The starting design was a 94-residue helical minibinder, set against a plasmid stabilization protein from Verrucomicrobiota, or possibly one domain of it. Its second and third helices lay across a mostly helical face of the target.

Target: MKSQPVEYLERIEDDLLQAFDFYDSWLADGAEKFTEKFDDAIRWIEWNPELYPKKYRFYRRVILQRSYYAVYYVIEERVTTVVAVLDMRQEPKRIRQMLEARRKLLRAKRNQKWRR

Starting design: EREREGMTEEEREREFDRRVERYERRASAIDQLDAFQDEAASELIKRGDFPLLFRLYRRYQRFLREHGGESEEEQRRLLRELARDVDREIERSR

Co-folded model of the target and the binder:
Amino acid sequence: MKSQPVEYLERIEDDLLQAFDFYDSWLADGAEKFTEKFDDAIRWIEWNPELYPKKYRFYRRVILQRSYYAVYYVIEERVTTVVAVLDMRQEPKRIRQMLEARRKLLRAKRNQKWRR
Amino acid sequence: EREREGMTEEEREREFDRRVERYERRASAIDQLDAFQDEAASELIKRGDFPLLFRLYRRYQRFLREHGGESEEEQRRLLRELARDVDREIERSR
Repeated sequence: MKSQPVEYLERIEDDLLQAFDFYDSWLADGAEKFTEKFDDAIRWIEWNPELYPKKYRFYRRVILQRSYYAVYYVIEERVTTVVAVLDMRQEPKRIRQMLEARRKLLRAKRNQKWRR
Repeated sequence: EREREGMTEEEREREFDRRVERYERRASAIDQLDAFQDEAASELIKRGDFPLLFRLYRRYQRFLREHGGESEEEQRRLLRELARDVDREIERSR
């Protein structure tokens, strides 16, 4: 697969801020290390979207090393879209429910061209 | 990108002032802070500049810790100063 640009669902802001808040309150440099691992994962996803396996339906997942968080994304025709950054200590059912909710937002994003 | 269109520092300051006027219609200083943080985060996420996103997140969280108990008027004044500094940093990082 050739590299392609990475885009982010709007809810990713909330996911990242929540992760920052968790790690910033935990360790002095914890959120900085999380940010480095996240940034690295994004570069790998951009370079080869198929690098990481599908873990639920069409969602691919990369586990951030030495972290409880994982990045979930989907490969689309011209872009790769990050749909969630989730704490994996959650029940698998809650993760699937979150991904299904994010699927609705992704479809709405694709329909935004019709409205504006 | 758009910064290469010759926008002067004076034009950027007027644009910033217009944004601040929009946000000052918010019900509280905390709502105003949330709006500034959201706008900055949206831009930095689009660029993929997560290190800067994290640094600015820490600045806004420090504001809450240091000034969350101050008067509404003082919070808005200090927040405007913080938001201006953040806006300049985002522009320099282009």

The binder's Ile45, Phe50, Leu53 and Phe54 covered a hydrophobic strip formed by the target's Tyr8, Leu16, Phe20, Ala31 and Phe38. Acidic residues lined its edges, where the binder's Tyr57 hydrogen-bonded to Asp21 and its Arg58 paired with Asp24. Every structure and outcome here was computed, and none was measured in a laboratory. Each variant was built on the best design so far, the template, and compared with it.

The first variant changed phenylalanine 54 to leucine and glutamate 91 to aspartate. Phe54 had rested on the target's Phe20, Ala31, Glu32 and Thr35, while Glu91 had no steady contact. The model suggested higher affinity, and this became the template. Leu54 kept those neighbors except Thr35, and the binder's Arg58 gained a salt bridge to target Glu32. The smaller side chain may have made room, though the paired mutations left the credit uncertain.

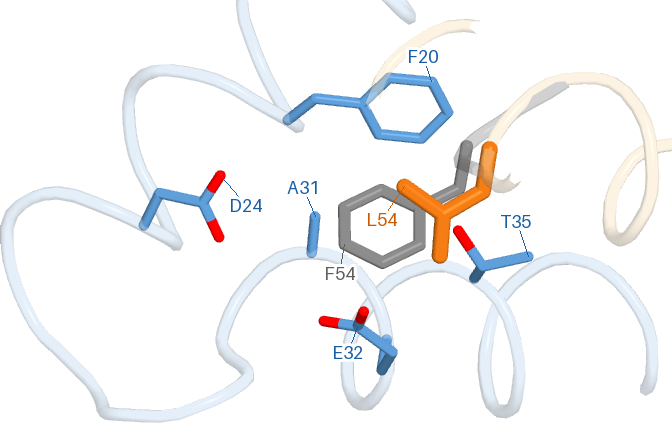
Phenylalanine 54 to leucine near target Phe20, Ala31, Glu32 and Thr35, with the old side chain gray, the new one orange and target residues blue. The close-ups each come from a single predicted structure, whose polar contacts are dashed; a bond that most other predictions lack is treated as absent in the text.

Mutating leucine 54 to phenylalanine, with Asp91 retained, returned the ring to the spot beside target Phe20, Ala31 and Glu32. Predicted binding fell below the template's, and the model could not place the binder with confidence. This isolated position 54 and suggested that leucine fitted better there.

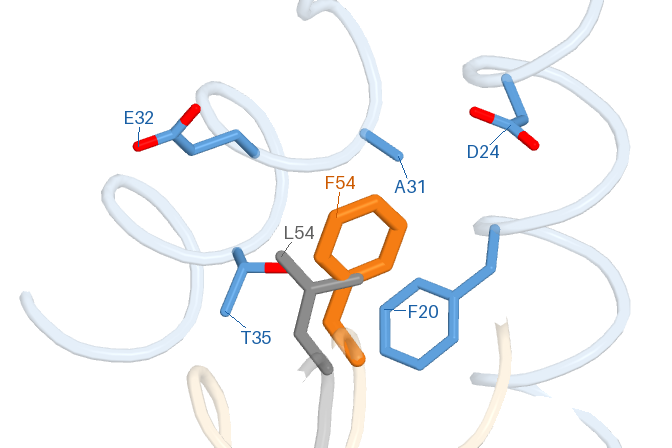
Leucine 54 to phenylalanine, with target Phe20, Asp24, Ala31, Glu32 and Thr35.

Next came arginine 58 to histidine, at the residue bridging target Asp24 and Glu32. This was a far weaker predicted binder, with no reliable pose. Histidine is shorter and mostly neutral, so it probably could not sustain those salt bridges.

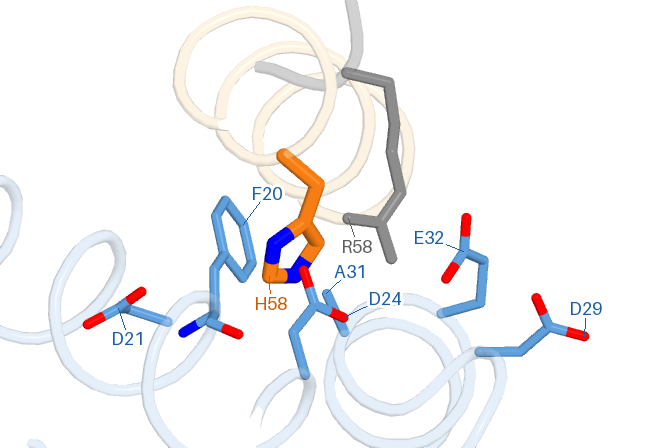
Arginine 58 to histidine, laid onto the earlier pose near target Asp24 and Glu32.

Phenylalanine 50 to leucine was paired with tyrosine 57 to threonine. Phe50 had sat against target Tyr8, Leu16 and Phe38, and Tyr57 against Leu17 and Phe20. The complex was predicted to form less readily. The binder docked differently, with Leu50 on target Met1 and Trp47, and Thr57 on Leu51. Losing both rings may have loosened its hold on the original site, but neither could be blamed alone.

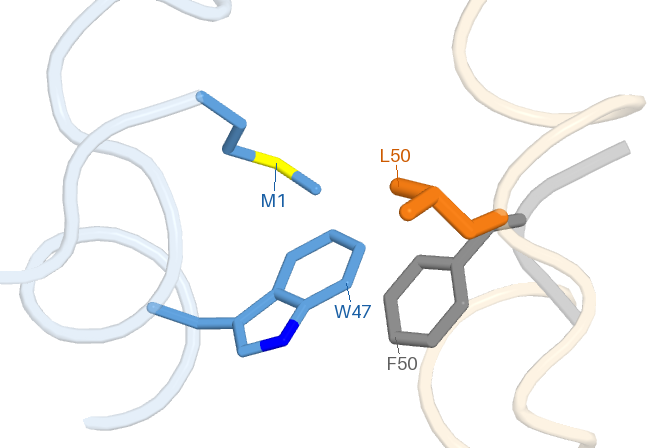
Phenylalanine 50 to leucine, with the old binder laid onto the new pose beside target Met1 and Trp47.

Alanine 27 to proline altered a loop residue with no steady target contact. Modelled affinity rose, and the proline was carried forward. It made no lasting contact either, so the interface offered no explanation, although proline can stiffen a loop.

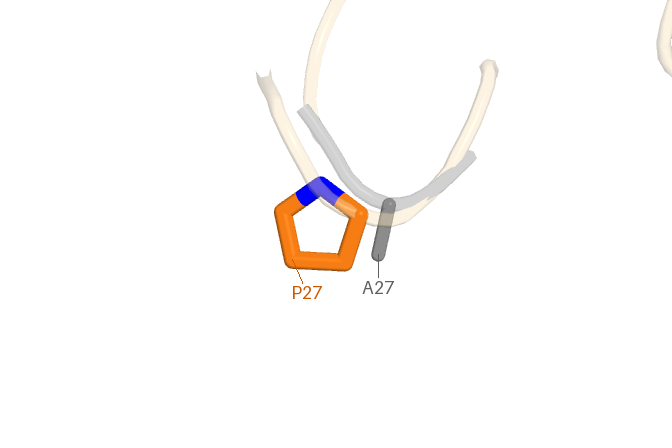
Alanine 27 to proline, with no target residue close enough to draw.

Aspartate 38 to leucine replaced a negative charge lying close to the target's Glu13. The computed result was a gain in binding, giving a new template. Leu38 lay against target Glu13, Asp14 and Leu17. The binder's Gln37 also reached Leu17 and its Tyr57 gained a hydrogen bond to Asp24, while its Ala41 left Glu13. Relief of charge repulsion, together with added packing, was the likely cause.

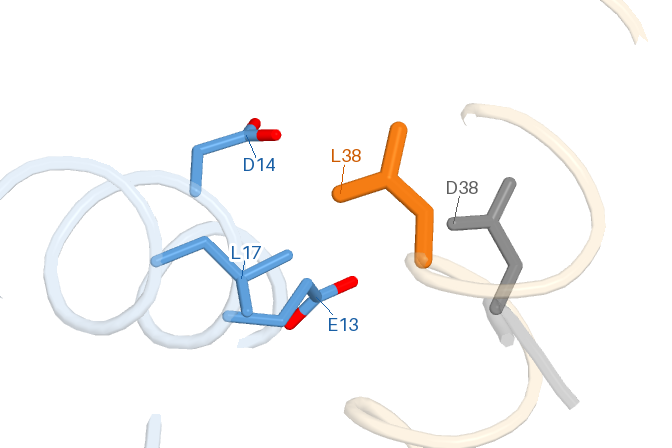
Aspartate 38 to leucine, with target Glu13, Asp14 and Leu17.

Leucine 38 to phenylalanine put a ring at that same site beside target Glu13, Asp14 and Leu17. The predicted binder was comparable, and leucine stayed. The ring touched only Glu13, which the binder's Ala41 and Ser42 now also engaged, while its Tyr57 lost the hydrogen bonds to target Asp21 and Asp24. These shifts may have cancelled, and either uncharged side chain would avoid the repulsion.

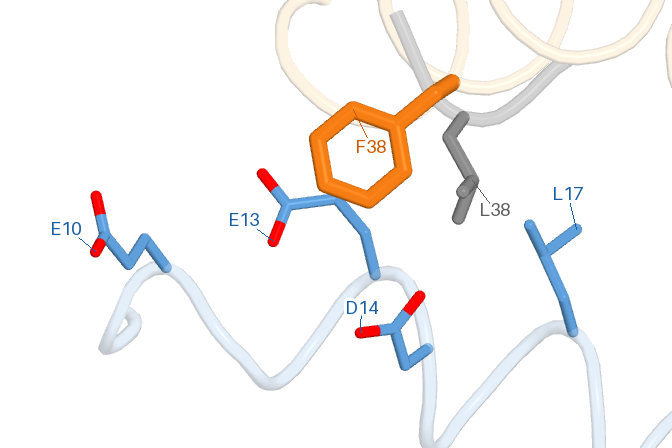
Leucine 38 to phenylalanine, with target Glu10, Glu13, Asp14 and Leu17.

Isoleucine 45 to valine trimmed a side chain that contacted target Tyr8, Ile12, Glu13 and Leu16. The complex was expected to form more readily, and valine entered the template. Val45 gave up Leu16 but kept the rest. The binder's Ser42 hydrogen-bonded to target Glu13, and its Ala41 took over from Leu38 against target Leu17. Less bulk perhaps let the helix settle more comfortably.

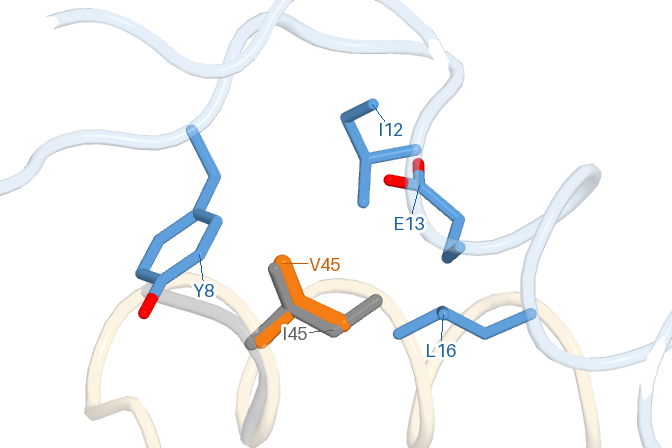
Isoleucine 45 to valine, with target Tyr8, Ile12, Glu13 and Leu16.

Serine 42 to arginine changed the residue that had just acquired that hydrogen bond to Glu13. The model left affinity about where it was, and serine remained. Arg42 formed a salt bridge with target Glu13, touched Glu10 and hydrogen-bonded to the backbone of Tyr8 and Leu9. The cost of desolvating and ordering a long, charged side chain may have offset these contacts.

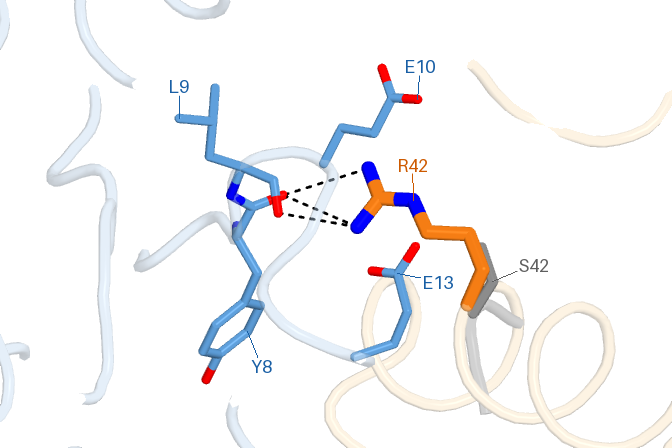
Serine 42 to arginine, with target Tyr8, Leu9, Glu10 and Glu13.

Arginine 47 to glutamine removed a charge on the second helix that had no steady partner on the target. Predicted binding was on a par with the template, which was kept. Glutamine likewise stayed out of the interface.

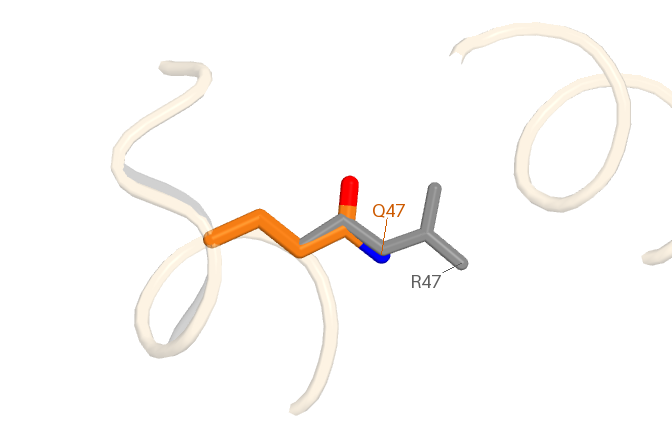
Arginine 47 to glutamine, with no target residue within drawing range.

Alanine 40 to asparagine was then combined with serine 42 to arginine. Ala40 had no regular contact, whereas Ser42 bonded to target Glu13. The modelled binder was again comparable, and neither mutation was kept. Asn40 found no partner, and Arg42 paired with Glu13 without the backbone bonds. Here too, a salt bridge seemed to be worth no more than serine's hydrogen bond.

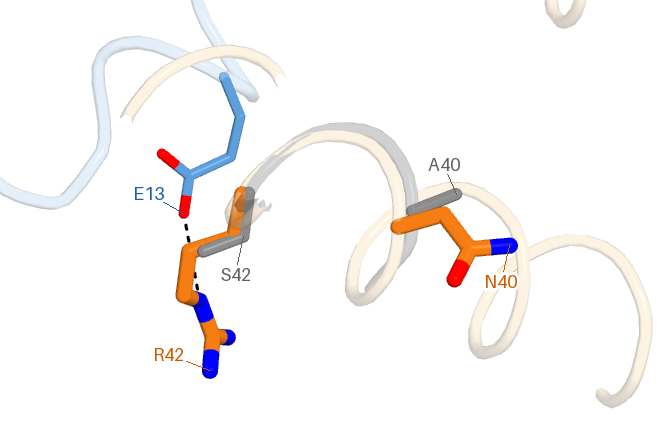
Serine 42 to arginine beside target Glu13, in the variant also carrying alanine 40 to asparagine.

Aspartate 49 to asparagine neutralized a loop residue that made no lasting contact. The complex was predicted to form about as readily, and the template stood. Asn49 did not engage the target either, so this charge apparently mattered little.

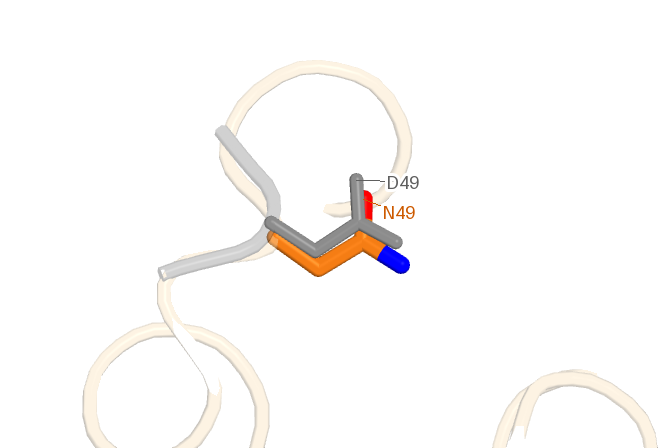
Aspartate 49 to asparagine, with no target residue near enough to show.

Phenylalanine 50 to arginine replaced the ring nestled among target Tyr8, Leu16 and Phe38. The model suggested far lower affinity and gave no dependable pose. Despite the target's acidic surface, this patch was hydrophobic, and burying a charge there was presumably costly.

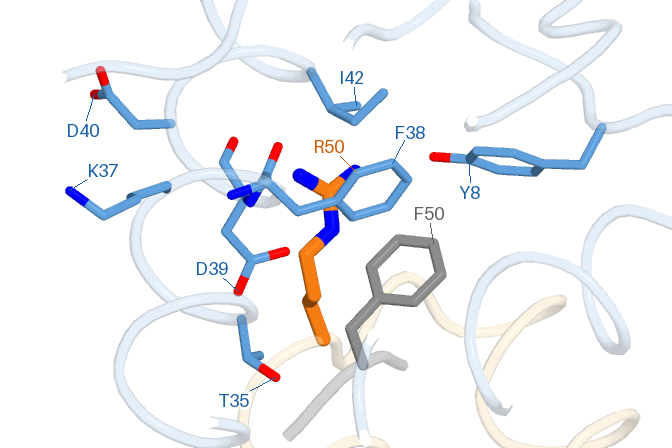
Phenylalanine 50 to arginine, laid onto the earlier pose near target Tyr8, Thr35, Phe38 and Asp39.

Valine 45 to tyrosine enlarged the side chain touching target Tyr8, Ile12 and Glu13. The result was a large loss in predicted binding. Tyr45 kept Tyr8 and Glu13 but traded Ile12 for Leu9. With valine ahead of isoleucine and tyrosine far behind, the space here appeared tight.

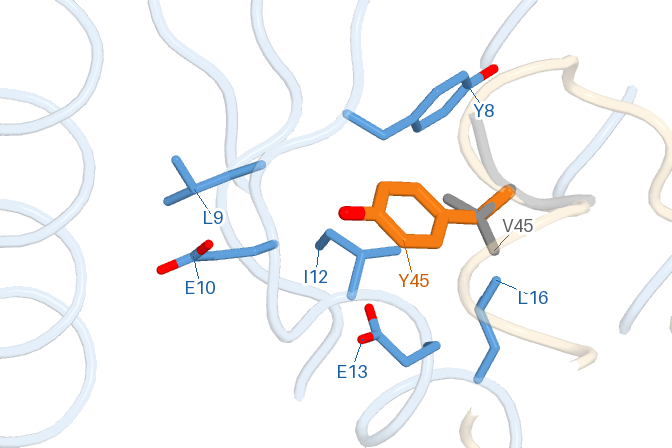
Valine 45 to tyrosine, with target Tyr8, Leu9, Ile12 and Glu13.

Leucine 53 to alanine came with leucine 54 to tyrosine. Leu53 had covered target Leu16 and Phe20, and Leu54 had met Phe20, Ala31 and Glu32. This was a much weaker binder in the model. Ala53 only grazed Phe20, while Tyr54 kept leucine's neighbors and hydrogen-bonded to target Asp24. The pose shifted, the binder's Tyr57 and Arg58 lost their bonds to Asp24, and its Leu38 left target Asp14. A cavity at 53, crowding at 54, or both could have been responsible.

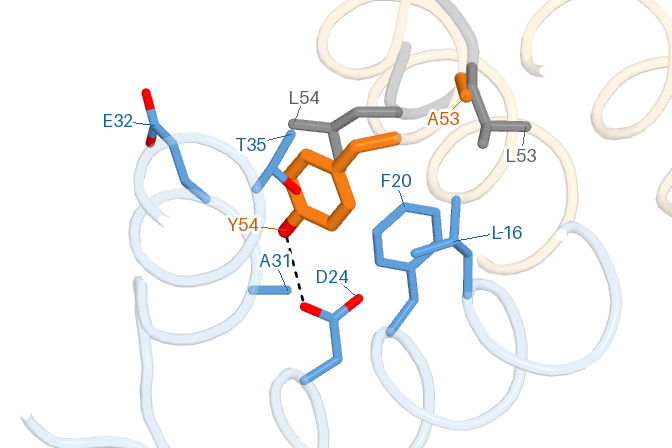
Leucine 54 to tyrosine with leucine 53 to alanine, near target Leu16, Phe20, Asp24 and Glu32.

Glycine 48 to threonine was joined by phenylalanine 50 to glutamate. Gly48, in a loop, had just brushed target Tyr8, and Phe50 had packed against Tyr8, Leu16 and Phe38. The complex was predicted to form far less readily, and no convincing pose emerged. A charge in the hydrophobic patch was a plausible cause, as with arginine, though threonine might also have strained the loop.

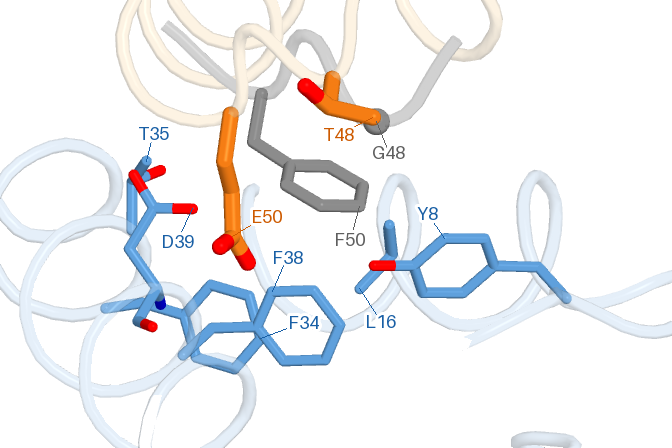
Phenylalanine 50 to glutamate with glycine 48 to threonine, laid onto the earlier pose near target Tyr8, Leu16 and Phe38.

The best design was therefore the template carrying alanine 27 to proline, aspartate 38 to leucine, isoleucine 45 to valine, phenylalanine 54 to leucine and glutamate 91 to aspartate. It was predicted to bind far better than the start, through a confidently modelled interface.

Final design: EREREGMTEEEREREFDRRVERYERRPSAIDQLDAFQLEAASELVKRGDFPLLLRLYRRYQRFLREHGGESEEEQRRLLRELARDVDREIDRSR

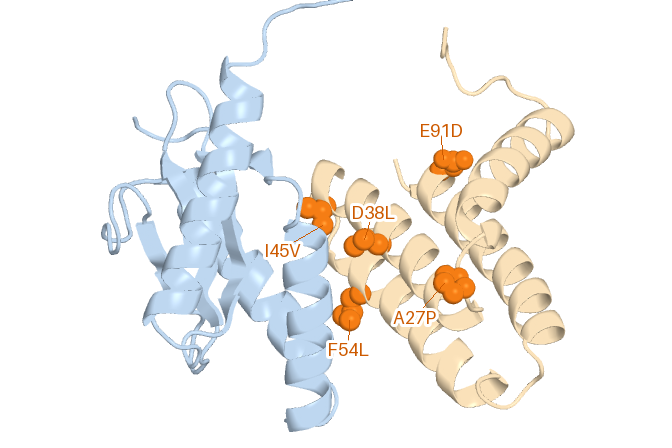
The whole final complex, with the target pale blue, the binder pale orange and side chains that differ from the start as orange spheres.

The predictions favored a well-fitted hydrophobic center: the binder's Phe50 on target Tyr8, Leu16 and Phe38, a small valine at 45 against Tyr8 and Ile12, and leucines at 53 and 54 around Phe20. Along the acidic rim, the best design set its Arg58 between target Asp24 and Glu32, its Tyr57 against Asp21 and Asp24, and an uncharged, hydrophobic residue at 38 beside Glu13. Serine served as well as arginine at binder position 42. The predictions argued against a charge at 50, aromatic bulk at 45 or 54, an acid at 38, and giving up the long, positive side chain at 58.